Refining a nanobody against a lamin tail domain

The target is a lamin tail domain from Clostridiaceae: METATSNTGIVISDIDKVGEIVTIKNTSGVDVNLEGWTLVSVTGDQRYTFGDFVIKAGASITIASGKSEGDIKWCAANIWNNSGDDFGVLMDDKGSVFSSFED

The starting binder is a 119-residue nanobody (VHH): QVKLEESGGGLVQAGRSLRLSCAASEHLSSLALIGWFRQAPGKERESVAVIDIWLDSISYADSVKGRFTISRDNAKKTLYLQMNSLKPEDTAVYYCAALDTDPRKPVSWGQGTQVTVSS

A model of the two together, with the target as the first chain:
């Protein structure tokens, strides 16, 4: 784990800046309900708060913005496909940072 | 909400160094993340160097790796950016930013400090 780290095994595994897709992987051995968790784009202070959604053990899910489609649709606006480098953060509902990723 | 104030910017010749400081109104250990971002004229703001406080890890943009070093002094509530081997492409307003552990609080931004690198 060289650039993205997590203390419970839920990680941002990729941010596709041009494609407007964030991939989150559950590397833990248990299913996790993401309700109340937050995905943050730091440069724009743009936030997605998860609803009742279970990411199964070992699964990856995609969160789409802009014109993209994924397992979860965040919004129609571009979040990542801007000219500058951004920084993504995944936080649980208690404010613990589970993962961060430089796109 | 934490207050952030940057200092240390200025005009510097390419190849030289600058050190930026960011004073915080709260202990840095109470934050989820703190880091340096920059915005060049006509461009969108971008990340430069970030400390993930919870995970105790540091990330650098590829364009600054090996030249810039982020560090902190918890006792002084201060974040630093040591910028070596500066290039004209590093010219930007540099911002300090912090993310609180409370997910409802917005990202806190300083007012920025101008760095201009002349060739």
């Amino acid at each position: 784990m060289e650039t993205a780290t997590s203390n419970t095994g839920i990680v941002i595994s990729d941010i596709d800046k041009v494609g407007e897709i964030v991939t989150i992987k559950n590397t833990s051995g248990v299913d996790v309900n993401l309700e109340g968790w937050t995905l943050v784009s730091v440069t724009g202070d743009q936030r997605y708060t998860f609803g009742d959604f279970v990411i199964k053990a070992g699964a990856s899910i995609t969160i789409a913005s802009g014109k993209s489609e994924g397992d979860i649709k965040w919004c129609a606006a571009n979040i990542w496909n801007n000219s500058g480098d951004d920084f993504g953060v995944l936080m649980d509902d208690k404010g613990s940072v589970f993962s961060s990723f430089e796109d | 909400q934490v207050k952030l104030e940057e200092s240390g910017g200025g005009l510097v010749q390419a190849g030289r160094s600058l050190r930026l400081s960011c004073a915080a109104s709260e202990h840095l250990s109470s934050l989820a993340l703190i880091g340096w971002f920059r915005q060049a004229p006509g461009k969108e703001r971008e990340s430069v160097a970030v400390i993930d406080i919870w995970l105790d890890s540091i990330s650098y943009a590829d364009s600054v790796k090996g030249r810039f070093t982020i560090s902190r002094d918890n006792a002084k509530k201060t974040l630093y950016l040591q910028m070596n081997s500066l290039k004209p492409e590093d010219t930007a307003v540099y911002y300090c930013a912090a993310l609180d552990t409370d997910p409802r609080k917005p990202v806190s931004w300083g007012q920025g400090t101008q760095v201009t690198v002349s060739s």

Residues are numbered sequentially along each chain, without an antibody numbering scheme. All structures and binding outcomes here are computational estimates, and none has been measured.

The site spans strands, loops and a short helical stretch. At the start, the binder's Leu33 (CDR1), Val50 and Ser59 (CDR2) gather around target Phe87, while its Leu99 (CDR3) rests on target Val89 and Met91. Further along CDR3, the backbone hydrogen-bonds to target Asp45 and Arg47. The framework joins in, with Phe37 and Trp109 covering target Thr43 and Ser47 making a backbone hydrogen bond to target Asp85. Each design below adds substitutions to the current lead, initially this starting binder, and is compared with it.

Design 1. T101Y and P103L, both in CDR3, make the binder a much worse predicted partner for the target. Thr101 only grazes target Met91, Lys94 and Gly95, while the backbone of Pro103 hydrogen-bonds to target Arg47. The variant cannot be placed reliably, so its contacts are unknown. Losing proline's rigidity may unsettle the loop, though the bulky tyrosine could also be responsible. Both are dropped.

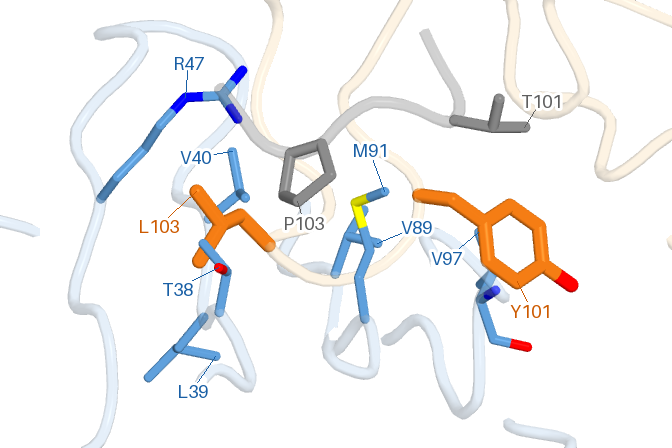
P103L and T101Y overlaid on the earlier pose near target Arg47, Val89 and Met91, with old side chains gray, new ones orange and target residues blue. Throughout, dashed lines are the polar contacts of just the one model drawn; the description keeps to bonds found in a majority of the models.

Design 2. The model suggests that A32V and L33W in CDR1, W54L in CDR2 and P106Y in CDR3 leave affinity far lower than before. In the lead, Leu33 lies against target Phe87 and Trp54 against target Ser96 and Val97, while Ala32 and Pro106 make only glancing contact. No dependable complex emerges. Tryptophan may be too large at 33, but the four effects cannot be separated, and none is kept.

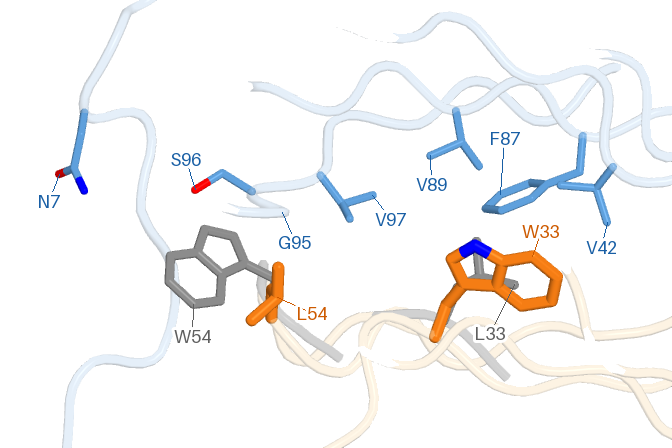
W54L and L33W near target Phe87, Ser96 and Val97.

Design 3. The S57R variant is expected to bind about as well as the current lead. Ser57, in CDR2, has no steady partner, whereas arginine reaches target Ser100 and hydrogen-bonds to its side chain and backbone. Such bonds may only repay the cost of displacing water and restraining a flexible side chain. The lead is unchanged.

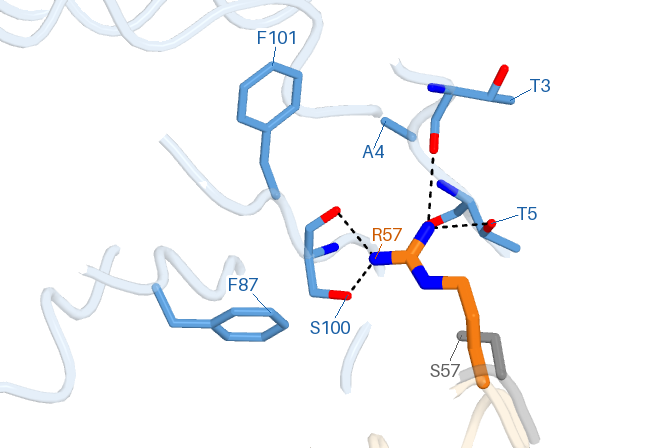
S57R near target Thr5, Phe87 and Ser100.

Design 4. The predicted effect of A32G and L55D is that binding gets neither stronger nor weaker. Position 32 trades a faint contact with target Val97 for one with Phe98. In CDR2, Leu55 leans on target Thr5, but aspartate finds no lasting partner, suggesting that this contact contributes little. Neither substitution is retained.

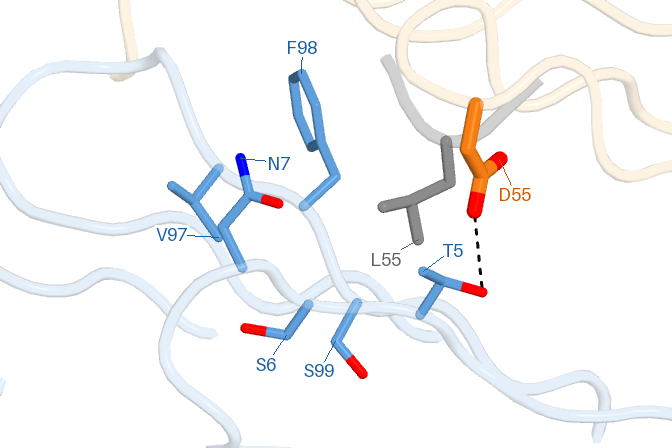
L55D near target Thr5, Val97 and Phe98.

Design 5. Predicted affinity increases following D52V. Asp52, in CDR2, hydrogen-bonds to target Ser100; valine gives up that bond and nestles against target Phe87 and Val97. A small nonpolar side chain probably suits these hydrophobic neighbours better than a charge that must shed water to approach them. This becomes the current lead.

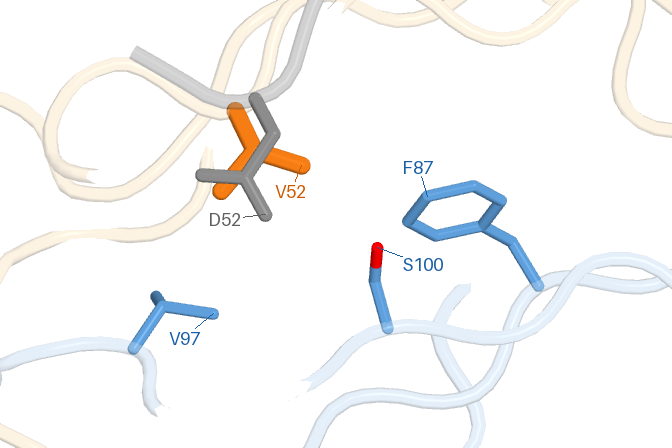
D52V with target Phe87, Val97 and Ser100.

Design 6. D100Y and V107P, in CDR3, make modelled binding much worse. Asp100 merely brushes target Met91, but Val107 lies against target Val42 and Asp45 and forms a backbone hydrogen bond with the latter. Proline has no amide hydrogen and restricts the backbone, so it could disrupt this pairing. With no reliable pose and a second substitution present, that remains an inference. The lead stands.

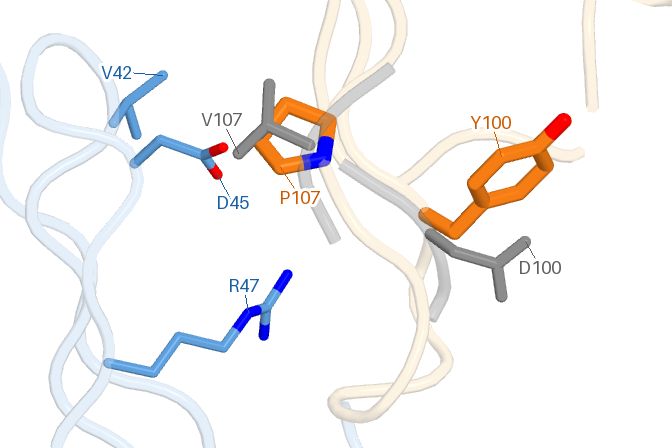
V107P and D100Y, with target Val42, Asp45 and Arg47.

Design 7. The model suggests that L33K and L99F leave affinity far below that of the current lead. Leu33 contacts target Phe87 and Leu99 contacts target Met91, and the variant has no trustworthy placement. Lysine would bring a charge onto a hydrophobic surface, and phenylalanine might crowd it. Both are discarded.

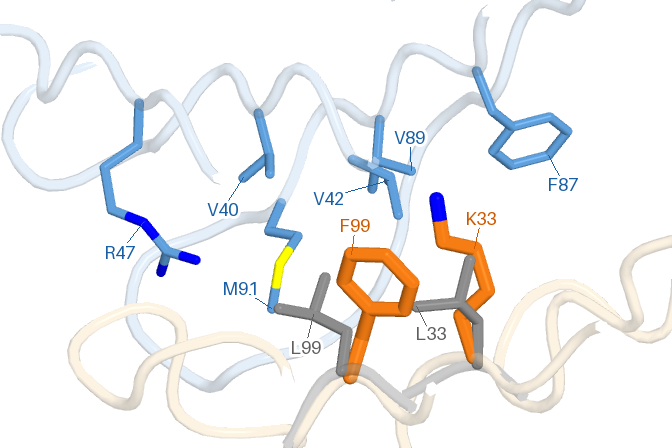
L33K and L99F overlaid on the earlier pose near target Phe87, Val89 and Met91.

Design 8. The variant with A32L and L99V is predicted to bind less tightly than the current lead. Leucine at 32 makes fuller contact than alanine, reaching target Met91 and Phe98, but the shorter Val99 only skims target Val42 and Met91. Binder Val52 also slips from target Val97 to Phe98. The new contacts apparently fail to replace the original fit, and the pair is rejected.

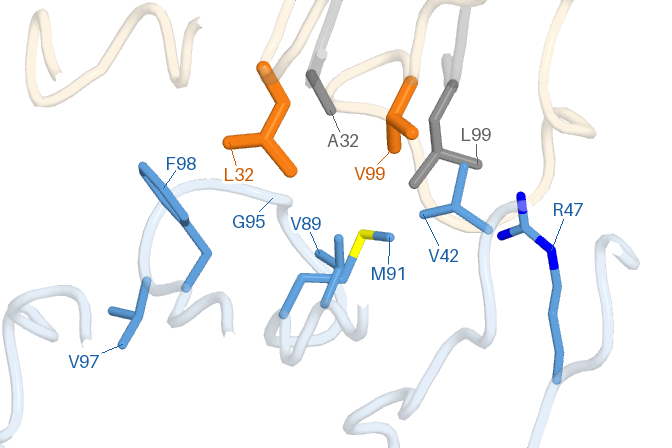
A32L and L99V near target Met91, Val97 and Phe98.

Design 9. The expected effect of W54Q and P106R is that binding gets stronger. Trp54 rests on target Ser96 and Val97; glutamine keeps the Val97 contact and adds a hydrogen bond to its backbone, plausibly a good match for an exposed loop. Arg106, like the proline, only grazes target Asp45 and Arg47. Other contacts rearrange, with binder Arg45 replacing Phe37 against target Thr43, so neither substitution can claim the gain alone. Both enter the lead.

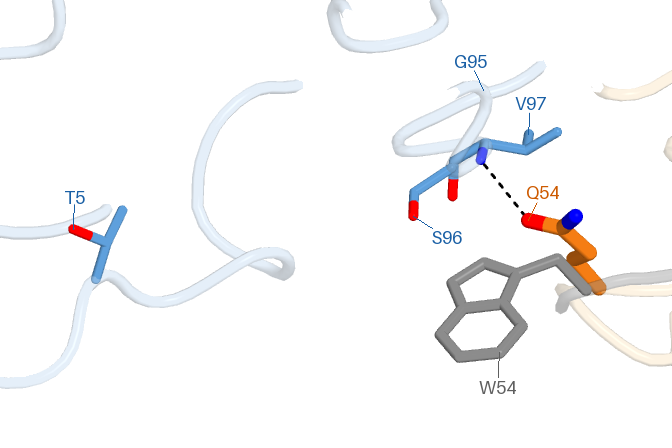
W54Q beside target Gly95, Ser96 and Val97.

Design 10. Predicted affinity is maintained following S57R and V107I. Arg57 again hydrogen-bonds to target Ser100. Ile107 preserves valine's backbone bond to target Asp45 and extends to Val42, which valine does not steadily engage in this lead. The added contacts bring no clear benefit, and neither substitution is carried forward.

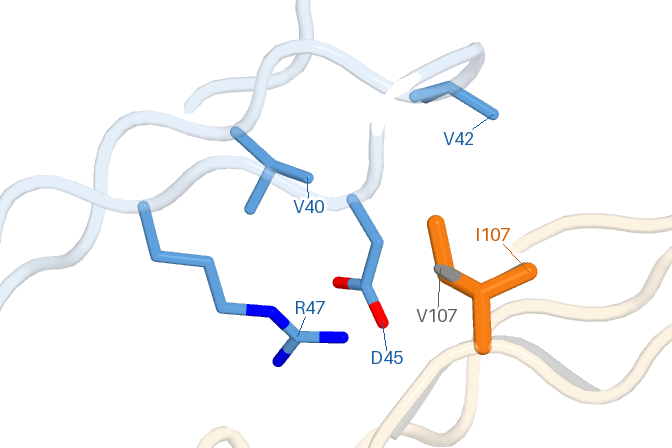
V107I near target Val42, Asp45 and Arg47.

Design 11. L33I, L55I, S57R and T101H together improve the binder's predicted hold on the target. Ile33 keeps leucine's contact with target Phe87 and adds Val42 and Val89. Position 55 moves from target Val97 and Ser99 to Phe98. His101 lies against target Gly95, as threonine does in the lead, and also hydrogen-bonds to its backbone. Arg57 makes only light contacts here. Fuller hydrophobic coverage and the new bond may explain the gain, though neither is isolated. All four join the lead.

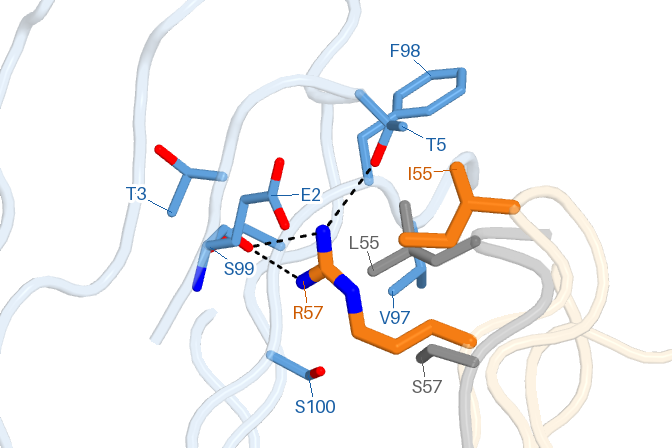
L55I and S57R near target Thr5, Phe98 and Ser100.

Design 12. The model suggests that I55M, R57H, L99S and P103A leave affinity far lower than before. In the lead, Ile55 contacts target Phe98, Arg57 is loosely engaged, and Leu99 and Pro103 both meet target Met91. The variant cannot be positioned with confidence. Serine and alanine would strip nonpolar surface from around Met91, a possible cause among several. The lead is retained.

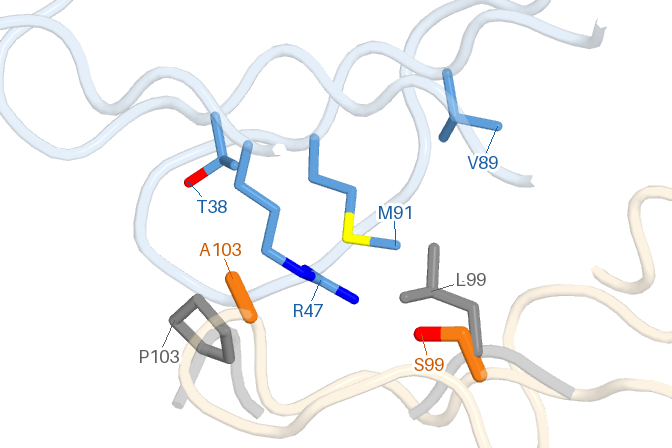
P103A and L99S near target Arg47, Val89 and Met91.

Design 13. The variant with V52F and S59F is expected to bind far less tightly than the current lead. Phe52 retains target Phe87 but loses Val97. Ser59 sits lightly by target Phe87 and Glu102, whereas Phe59 meets target Glu2 and Thr3. Binder Gln54 also loses its hydrogen bond to target Ser96. The two rings may be too bulky for CDR2 to seat properly, and both are dropped.

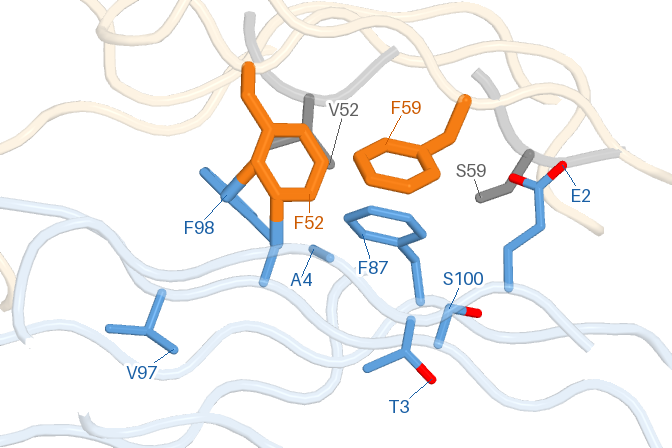
V52F and S59F near target Glu2, Thr3, Phe87 and Val97.

Design 14. The computed effect of Q54G, H101T, R106G and V107T is that binding gets much weaker. Gly54 loses glutamine's hydrogen bonds to target Ser96 and Val97, and Thr101 loses histidine's to target Gly95. Gly106 removes a salt bridge that Arg106 forms with target Asp45 in this model of the lead. Thr107 hydrogen-bonds to Asp45 but lacks valine's packing and backbone bond. The losses probably accumulate, and nothing is kept.

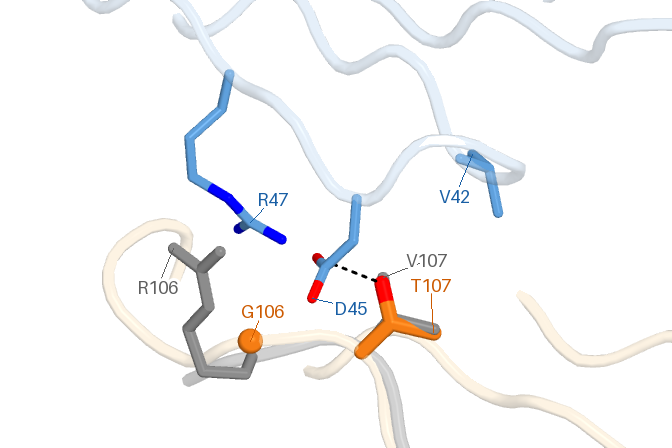
V107T and R106G beside target Val42, Asp45 and Arg47.

Design 15. Predicted affinity increases following R104S and V107I, both in CDR3. Neither arginine nor serine at 104 steadily touches the target. Ile107 keeps its backbone bond to target Asp45 and adds Val42, while binder Phe37 regains target Thr43 and Arg45 lets go of it. Because V107I brings no gain in design 10, the benefit may depend on Ser104 or on the changed background; the contacts do not settle this. The pair enters the lead.

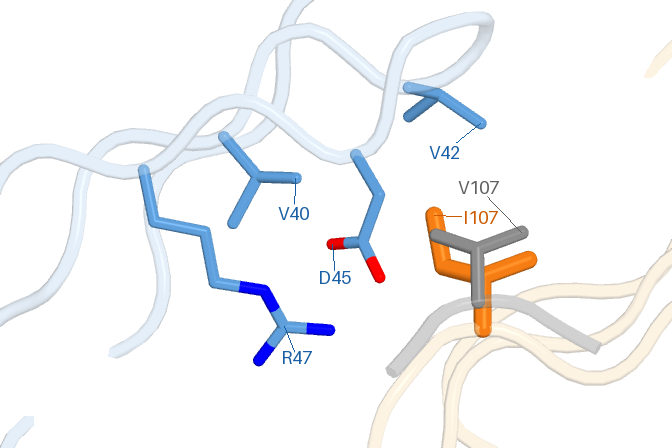
V107I with target Val40, Val42 and Asp45.

Design 16. V52F, R57Y, S59I and L99P make computed binding much worse. In the lead, Val52 and Ser59 contact target Phe87, Arg57 hydrogen-bonds to target Ser100, and Leu99 meets target Met91. No credible pose is found for the variant. Crowding in CDR2 and a proline distorting the base of CDR3 are both plausible causes. All four are discarded.

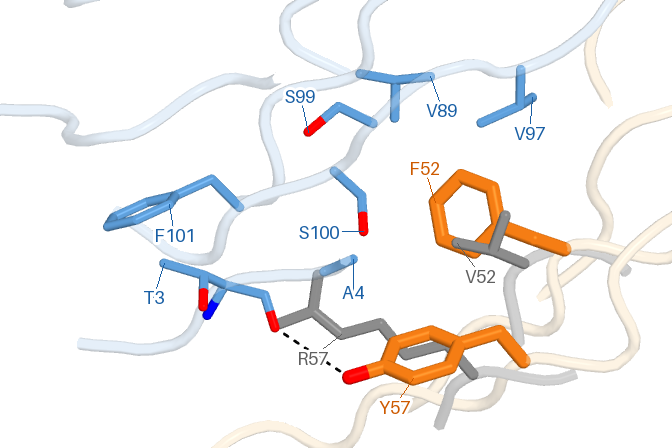
V52F and R57Y near target Val97, Ser99 and Ser100.

Design 17. The model suggests that R106G leaves affinity lower than before. Arg106 only brushes target Asp45 and Arg47 in this lead, and glycine keeps just a faint contact with Arg47. Yet binder Lys105 loses its backbone bond to target Arg47, and Trp109 leaves target Thr43. Glycine's flexibility may loosen the surrounding loop, and any attraction to Asp45 would vanish too. Arg106 stays.

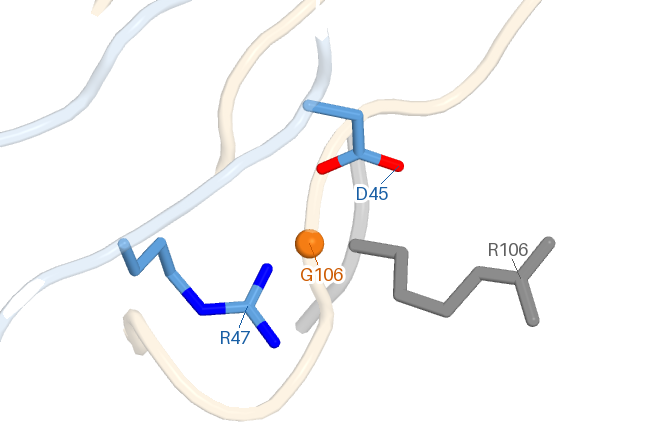
R106G beside target Asp45 and Arg47.

Design 18. The variant with V52I and L99I is predicted to bind far less tightly than the current lead. Ile52 keeps target Val97 but loses Phe87, and Ile99 only skims the target Met91 that leucine rests against. Binder Gln54 also loses its bond to the target Val97 backbone. Both substitutions preserve hydrophobicity, so shape is the probable problem at one or both positions. Neither is kept.

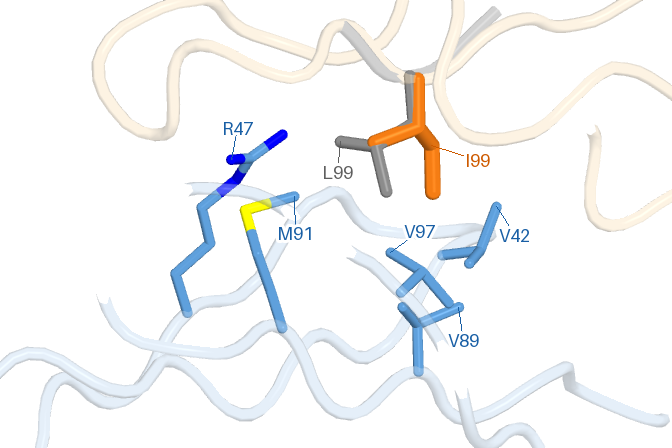
L99I near target Val42, Val89 and Met91.

The best binder overall is design 15, which carries L33I, D52V, W54Q, L55I, S57R, T101H, R104S, P106R and V107I. Its interface is modelled with confidence, and it is predicted to bind far better than the starting nanobody.

Its sequence is: QVKLEESGGGLVQAGRSLRLSCAASEHLSSLAIIGWFRQAPGKERESVAVIVIQIDRISYADSVKGRFTISRDNAKKTLYLQMNSLKPEDTAVYYCAALDHDPSKRISWGQGTQVTVSS

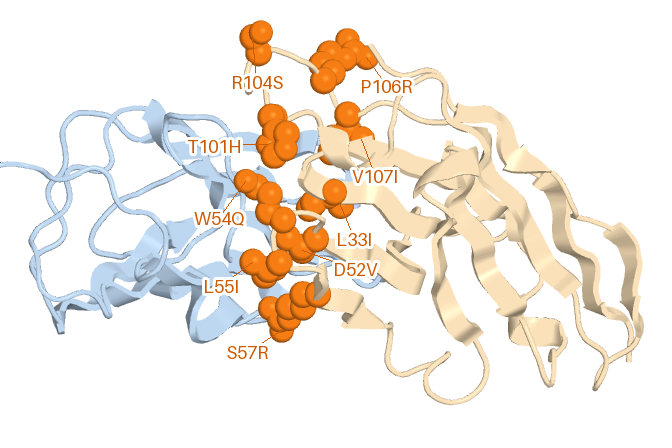
The final complex, with the target pale blue, the binder pale orange and side chains that differ from the start as orange spheres.

The predictions favor closely fitted aliphatic side chains over the target's hydrophobic patch of Phe87, Val89, Met91 and Val97. On the binder, that means valine at 52, the one gain traced to a single substitution, with isoleucine or leucine at 33 and leucine at 99. Every design that replaces Leu99 or enlarges Val52 fares worse, although each also carries other changes.

Around that patch, the predictions favor polar side chains that reach the target's backbone: binder Gln54 to target Val97 and His101 to target Gly95, both adopted alongside other substitutions. Arg57 bonds to target Ser100 but offers no predicted gain alone. Along target Asp45 and Arg47, the favored CDR3 keeps its backbone hydrogen bonds through Pro103, Lys105 and Ile107, with arginine at 106 and a branched nonpolar residue at 107. Framework Phe37, Ser47 and Trp109 complete the interface but are never varied.

The predictions argue against glycine at binder position 106 and, less directly, against aromatic bulk at 33, 52, 59 or 99, a charge at 33, and proline at 99 or 107. They favor preserving the central fit and the CDR3 backbone pairing over simply adding contacts.